Interviewer: What is the target, and where does the binder sit on it?

Designer: It is a Consotaella protein described as a virulence factor, possibly just one domain of it. The binder, an antibody Fv, covers a helical stretch, a short loop and the neighbouring strands. All structures and binding outcomes here come from prediction rather than measurement.

Interviewer: The target sequence is: MPTVEIEVLFWRDIPAAVTVRTPDRSTRLEMPIRFAEAIDAVSSRFTADSVSQAWRFATAQIETEDPQDAAENAVRQLDKSYGPARLNALIANDGNAV

The starting design, numbered sequentially along each chain, is: VH: QVQLVQSGAEVKKPGASVKVSCKASGYTFTKKIMHWVRQAPGQGLEYMGWINPENGKTNYAQKFQGRVTMTRDTSISTVYMEVRRLRSDDTAVYYCATRSYSSAVWGQGTLVTVSS VL: DIVMTQSPSSLSASVGDRVTITCRASQNINFLLHWYQHEPGKAPKLLIYATSGLRGGVTSRFSGSGSGTDFTLTISTLQPEDFATYYCLQVKRFPSTFGGGTKVDIK

A model of the two together, with the target as the first chain:
């Protein structure tokens, strides 16, 4: 099976997007809008430099015949894992996990 | 429901100053940085800088250093932007805006005309 | 300052056309690029945030793509209300900087 790279983009500890990379191309999928809204709720209180410097990403490699489906599954798993209570806790803690 | 309402159009002579106000409503005023952008006739949008209403800190793009001053009055949820020593090329529509990762709200714009 | 080079500076198109506008940054801005629509007499309107994020209330005819230094805004089926000037904006580094704009006119 082909190996692809899955990259999850975070602002502090809030996921924002998933990118799938193969040697030939990359495709970016946004998280559902409630994640962008969570980032807005926290980041609007900080300076542009502080906000810009808080972006980070995490990567993993997976084996799949369908890179697009793998990225969509990653988005769904993150969406399920970051329910409203978890996002509210992140918002209350300046975007950081406790 | 977030709304930014700016002061009315101004006509000024070269060498004068202008002070444009931007009144915010529909959110906690101190919780969002206020940005200023202008557009001269026939030109593109030009970023000027920002003010943090919570503490009054500012940052100006280099072109505007020394001529632009931004202030705020938290008691009336209002930001002010002043341009001193006006030149004809300062003729523009001036906008205030809040901006975050995925949203933006803009004032209606204030036309400042500098002519002799 | 990061220079944003936008092309074309203007174009003429008919209703129903597919329109593509590009923006190039003078240095890597990752994904921290927004697209604005600006009609004369109105305030600028945020269309696309962070390269590809679609604002609520913005029609899906608009899409954004790119990364690093090269970015694209696409209007899949041009409508009468889309005749405006479009700007990219980088927000990675102060001062934020706009592209020069692309005026989309009726043919």
């Amino acid at each position: 099976m082909p190996t692809v790279e899955i990259e999850v983009l975070f602002w502090r500890d809030i996921p924002a997007a998933v990118t799938v990379r193969t040697p030939d191309r990359s495709t970016r999928l946004e998280m559902p809008i409630r994640f962008a809204e969570a980032i807005d709720a926290v980041s609007s209180r900080f300076t542009a430099d502080s906000v810009s410097q808080a972006w980070r990403f995490a990567t993993a490699q997976i084996e799949t015949e369908d890179p697009q489906d793998a990225a969509e599954n990653a988005v769904r798993q993150l969406d399920k894992s970051y329910g409203p209570a978890r996002l509210n806790a992140l918002i209350a803690n300046d975007g950081n996990a406790v | 429901q977030v709304q930014l309402v700016q002061s009315g159009a101004e006509v000024k002579k070269p060498g004068a100053s202008v002070k444009v106000s931007c009144k915010a409503s529909g959110y906690t005023f101190t919780k969002k940085i206020m940005h200023w952008v202008r557009q001269a006739p026939g030109q593109g949008l030009e970023y000027m800088g920002w003010i943090n209403p919570e503490n009054g800190k500012t940052n100006y793009a280099q072109k505007f250093q020394g001529r632009v001053t931004m202030t705020r009055d938290t008691s009336i949820s209002t930001v002010y932007m002043e341009v001193r020593r006006l030149r004809s090329d300062d003729t523009a529509v001036y906008y205030c805006a809040t901006r975050s990762y995925s949203s933006a709200v803009w004032g209606q714009g204030t036309l400042v005309t500098v002519s002799s | 300052d990061i220079v944003m080079t936008q092309s074309p500076s203007s174009l003429s198109a008919s209703v129903g056309d597919r329109v593509t506008i590009t923006c190039r940054a003078s240095q890597n801005i990752n994904f921290l690029l927004h697209w604005y629509q600006h009609e004369p007499g109105k305030a600028p309107k945020l269309l696309i945030y962070a390269t590809s994020g679609l604002r609520g209330g913005v029609t899906s005819r608009f899409s954004g793509s790119g990364s690093g230094t090269d970015f694209t805004l696409t209007i899949s089926t041009l409508q009468p209300e889309d005749f405006a000037t479009y700007y990219c904006l980088q927000v990675k580094r102060f001062p934020s900087t706009f592209g020069g704009g692309t005026k989309v006119d009726i043919k």

The first trial swaps S to Y at light-chain position 52. Does it hold the target more tightly?

Designer: Seemingly not; its predicted grip stays similar. This CDR-L2 serine hydrogen-bonds to the target's E30, whereas tyrosine rests against the target's R28, which light-chain F31 stops touching. The changes may cancel, and the starting design stays.

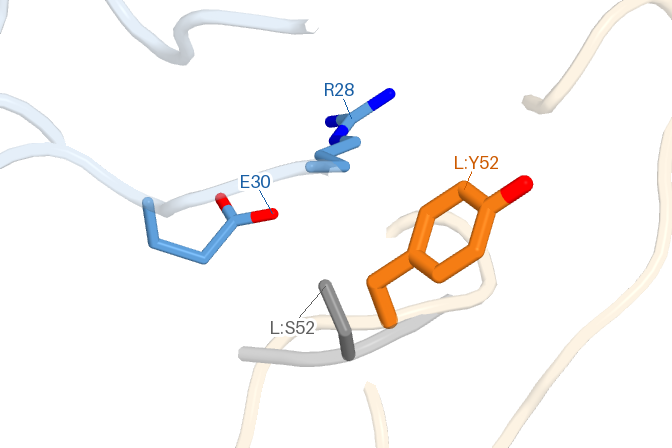
Light-chain S to Y at position 52 near target R28 and E30, with the old side chain gray, the new one orange and target residues blue. The close-ups each come from a single predicted structure, whose polar contacts are dashed; a bond that most other predictions lack is treated as absent in the text.

Interviewer: How do Y to S at heavy-chain position 101 and L to F at light-chain position 32 look together?

Designer: Very poor; predicted binding deteriorates sharply, with no reliable pose. Heavy-chain Y101, in CDR-H3, lies against the target's A36, I39 and W55, and light-chain L32 also meets W55. Serine may leave a hollow, or phenylalanine may crowd the patch; the pair cannot separate these possibilities.

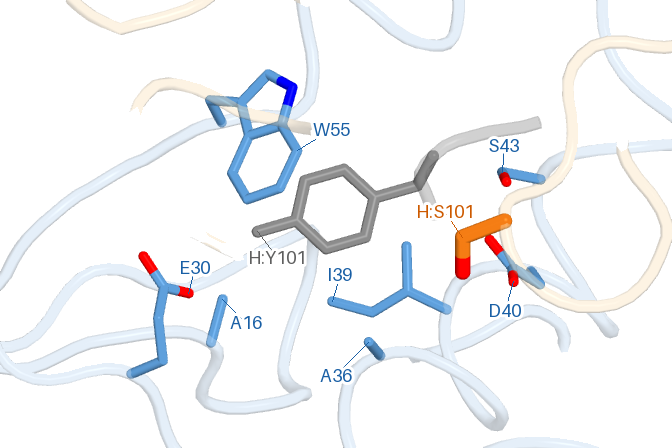
Heavy-chain Y to S at position 101, overlaid on the earlier pose, near target A36, I39, D40 and W55.

Interviewer: Does A to E at light-chain position 50 weaken binding?

Designer: Yes, greatly, in the prediction, and no convincing pose emerges. This CDR-L2 alanine only grazes the target's R28 and E30. Glutamate might be too large there, or be repelled by E30.

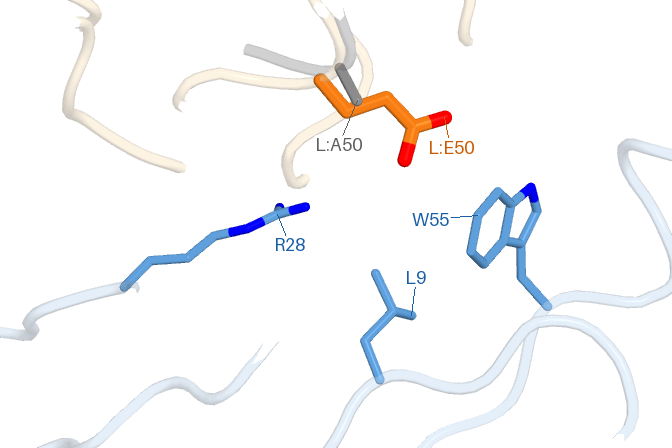
Light-chain A to E at position 50 near target L9, R28 and W55.

Interviewer: Explain what I to L at heavy-chain position 33 does alongside G to N at light-chain position 53.

Designer: The pair enhances predicted binding and becomes the best design so far. In CDR-H1, isoleucine leans on the target's T47; leucine meets R45 instead and makes a backbone-to-backbone hydrogen bond with S44. In CDR-L2, asparagine settles against the target's E30, which glycine hardly reaches. Light-chain F94 also gains a backbone bond to the target's D49, though light-chain F31 and Y49 lose some packing. Neither swap can take the credit alone.

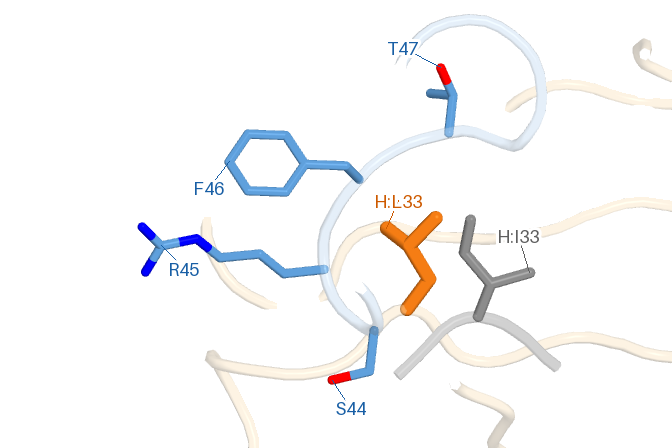
Heavy-chain I to L at position 33 near target S44, R45, F46 and T47.

Interviewer: Is S to G at heavy-chain position 100 better, worse or a tie?

Designer: Better, as modelled, so it carries forward. Glycine gives up serine's hydrogen bond to the target's D40 and most of its contact with S44. However, heavy-chain S103 now bonds to D40, and heavy-chain R99 gains a backbone bond to S44. Glycine's flexibility may let CDR-H3 settle more comfortably.

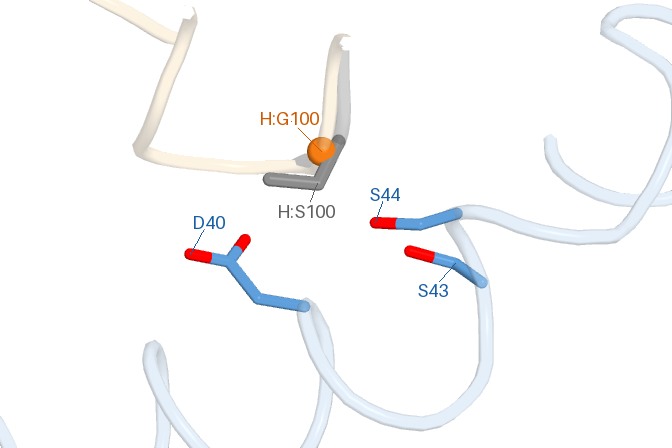
Heavy-chain S to G at position 100 near target D40, S43 and S44.

Interviewer: With K to H at light-chain position 92, would the binder hold on more firmly?

Designer: No, it is expected to hold about as firmly, so lysine stays. That CDR-L3 lysine touches the target's S52 and makes a backbone hydrogen bond with it. Histidine also bonds to S52, which may be an even exchange.

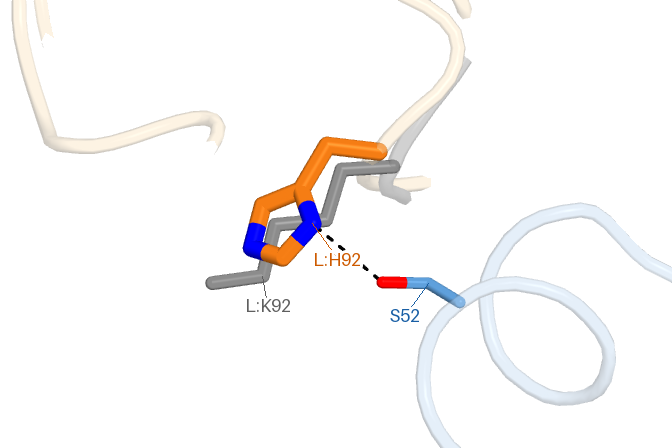
Light-chain K to H at position 92 beside target S52.

Interviewer: Does S to E at light-chain position 96 tighten the grip?

Designer: Seemingly yes, by the prediction, making this the best design so far. The CDR-L3 serine has no consistent contact, while glutamate reaches the target's A48. No salt bridge appears, so length may matter more than charge.

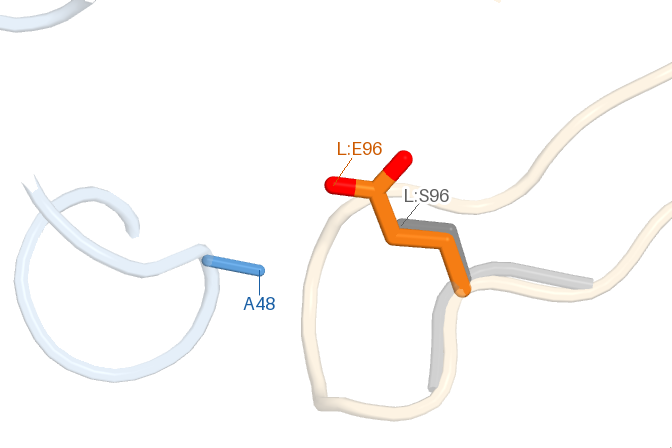
Light-chain S to E at position 96 beside target A48.

Interviewer: How does K to S at heavy-chain position 32 look?

Designer: Very poor; computed binding falls steeply and the pose becomes uncertain. This CDR-H1 lysine lies against the target's S44. Its long side chain may provide support that serine cannot, so lysine remains.

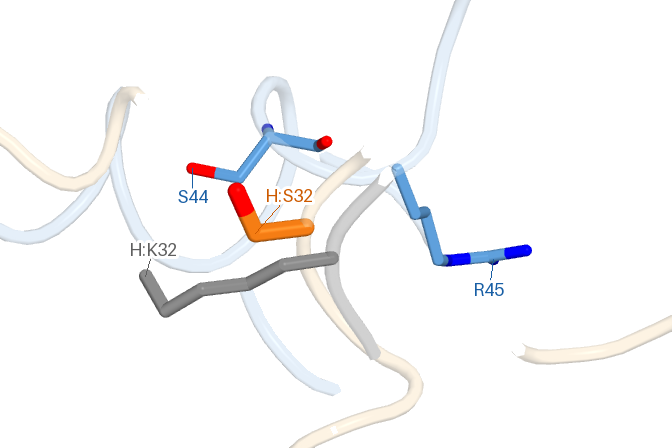
Heavy-chain K to S at position 32, overlaid on the earlier pose, near target S44 and R45.

Interviewer: Does K to Q at heavy-chain position 31 weaken binding?

Designer: No, predicted binding looks unaffected, and the swap is not kept. Both residues merely brush the target's S44 and R45, so removing a positive charge near that arginine brings no evident benefit. Heavy-chain R99 loses its backbone bond to S44 without apparent cost.

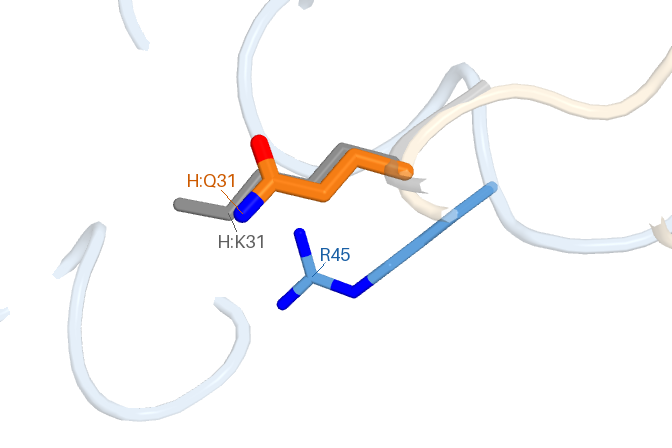
Heavy-chain K to Q at position 31 beside target R45.

Interviewer: What does F to Y at light-chain position 31 do?

Designer: It severely impairs modelled binding, so phenylalanine stays. Both CDR-L1 rings sit against the target's L9 and W55. Heavy-chain R99 loses its S44 bond, but that also happens in the previous trial, so the contacts do not explain the drop. Perhaps the added hydroxyl is costly in such nonpolar surroundings.

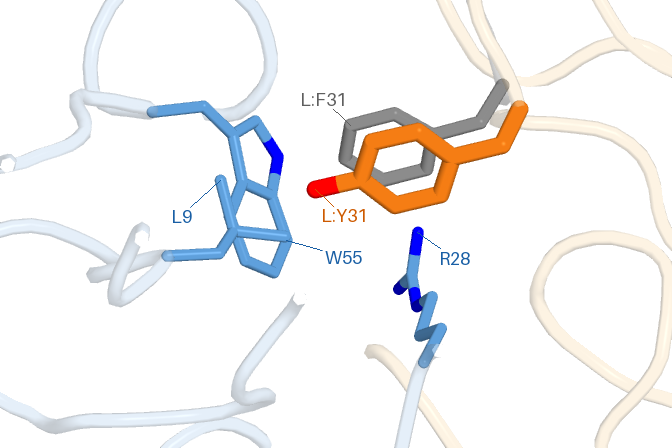
Light-chain F to Y at position 31 near target L9, R28 and W55.

Interviewer: How would you tag L to I at heavy-chain position 33 with N to G at light-chain position 53?

Designer: Far worse, as predicted, so the reversal is dropped. Isoleucine here keeps leucine's contacts with the target's S44, R45 and F46, while glycine largely loses E30. That hints at a role for asparagine, although the swaps again come together.

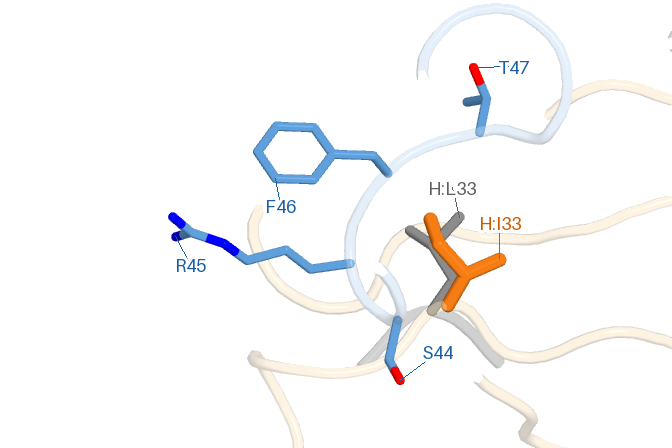
Heavy-chain L to I at position 33 near target S44, R45, F46 and T47.

Interviewer: With S to E at light-chain position 52 and E to D at light-chain position 96, would the hold be firmer?

Designer: No, the predicted hold is less firm, and neither swap is kept. Serine 52 has no stable contact by now; glutamate forms a salt bridge with the target's R28 but also approaches the like-charged E30. Aspartate 96, one carbon shorter than glutamate, scarcely reaches the target's A48. Repulsion, lost reach or both could be responsible.

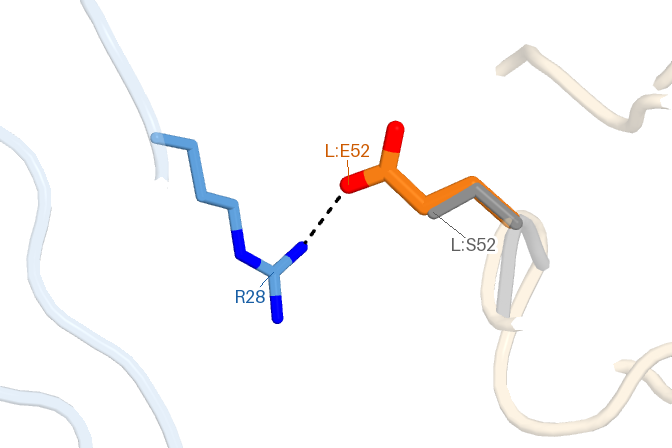
Light-chain S to E at position 52 beside target R28.

Interviewer: Does F to Q at light-chain position 94 hold the target more tightly?

Designer: Seemingly not; the computed grip stays similar, and phenylalanine remains. Glutamine preserves this CDR-L3 position's backbone bond to the target's D49, adds another hydrogen bond to it and touches T47. New polar bonds may only repay the cost of displacing water.

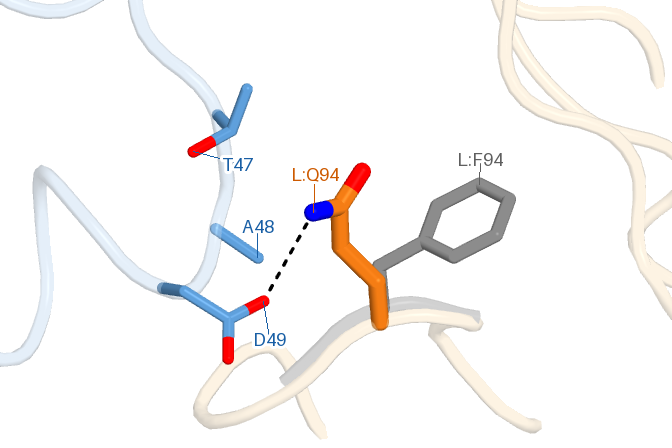
Light-chain F to Q at position 94 near target T47, A48 and D49.

Interviewer: How does Y to G at light-chain position 49 look?

Designer: Very poor, with a large predicted loss, so tyrosine stays. This framework residue only skims the target's I33 and A36, and glycine makes no lasting contact. Light-chain N53 also loses the target's E30, and heavy-chain bonding to S44 shifts from R99 to K32. The ring may brace the neighbouring loops.

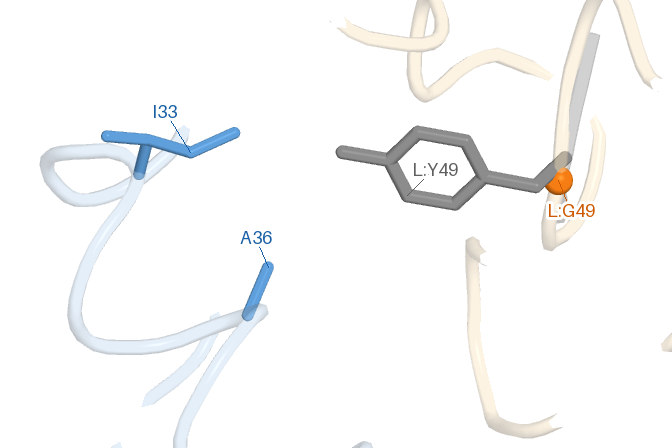
Light-chain Y to G at position 49 near target I33 and A36.

Interviewer: Does Y to G at heavy-chain position 101, with N to L at light-chain position 53, weaken binding?

Designer: Yes, drastically in the model, leaving no trustworthy pose. Glycine removes the ring covering the target's A36, I39 and W55, and leucine replaces a polar neighbour of E30. Both trials that remove this tyrosine fare badly, suggesting it matters, though each includes another swap.

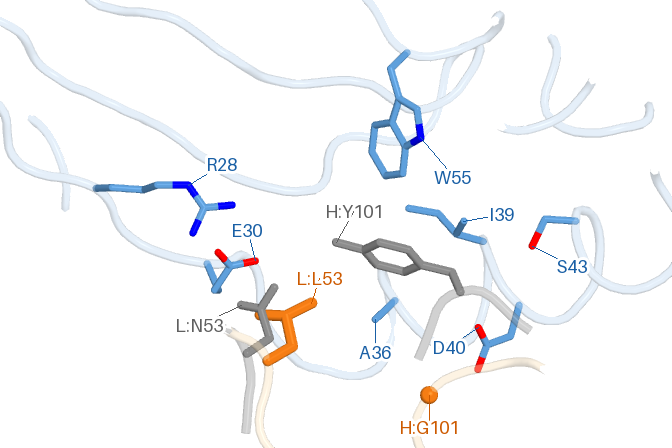
Heavy-chain Y to G at position 101 and light-chain N to L at position 53, overlaid on the earlier pose, near target E30, A36, I39 and W55.

Interviewer: Which design is best overall?

Designer: The one combining heavy-chain L33 and G100 with light-chain N53 and E96. It is predicted to bind far better than the start, with a confidently modelled interface. Its sequence is: VH: QVQLVQSGAEVKKPGASVKVSCKASGYTFTKKLMHWVRQAPGQGLEYMGWINPENGKTNYAQKFQGRVTMTRDTSISTVYMEVRRLRSDDTAVYYCATRGYSSAVWGQGTLVTVSS VL: DIVMTQSPSSLSASVGDRVTITCRASQNINFLLHWYQHEPGKAPKLLIYATSNLRGGVTSRFSGSGSGTDFTLTISTLQPEDFATYYCLQVKRFPETFGGGTKVDIK

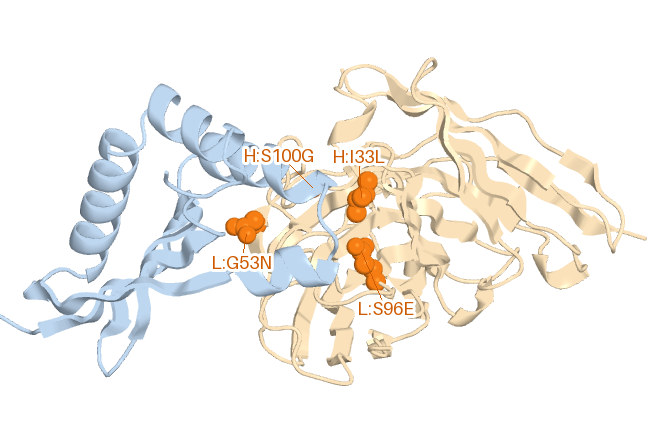
The whole final complex, with the target pale blue, the binder pale orange and side chains that differ from the start as orange spheres.

Interviewer: What does this target want from a binder?

Designer: The predictions favor nonpolar cover around the target's W55, from heavy-chain Y101 and light-chain F31 and L32. The target's D40 takes hydrogen bonds from heavy-chain positions 101 to 103, with glycine preferred over serine at 100. Heavy-chain K32, L33 and W50 line the target's S44 to T47 stretch. Light-chain N53 offers a polar side chain to the target's E30, E96 has the length to reach A48, and R93 forms a salt bridge with D49.

The predictions argue against shrinking heavy-chain K32 or light-chain Y49, adding a hydroxyl to light-chain F31, or placing glutamate at light-chain position 50, and probably against losing the heavy-chain Y101 ring. Heavy-chain position 31 and light-chain positions 92 and 94 tolerate the polar swaps tried, but gain nothing from them.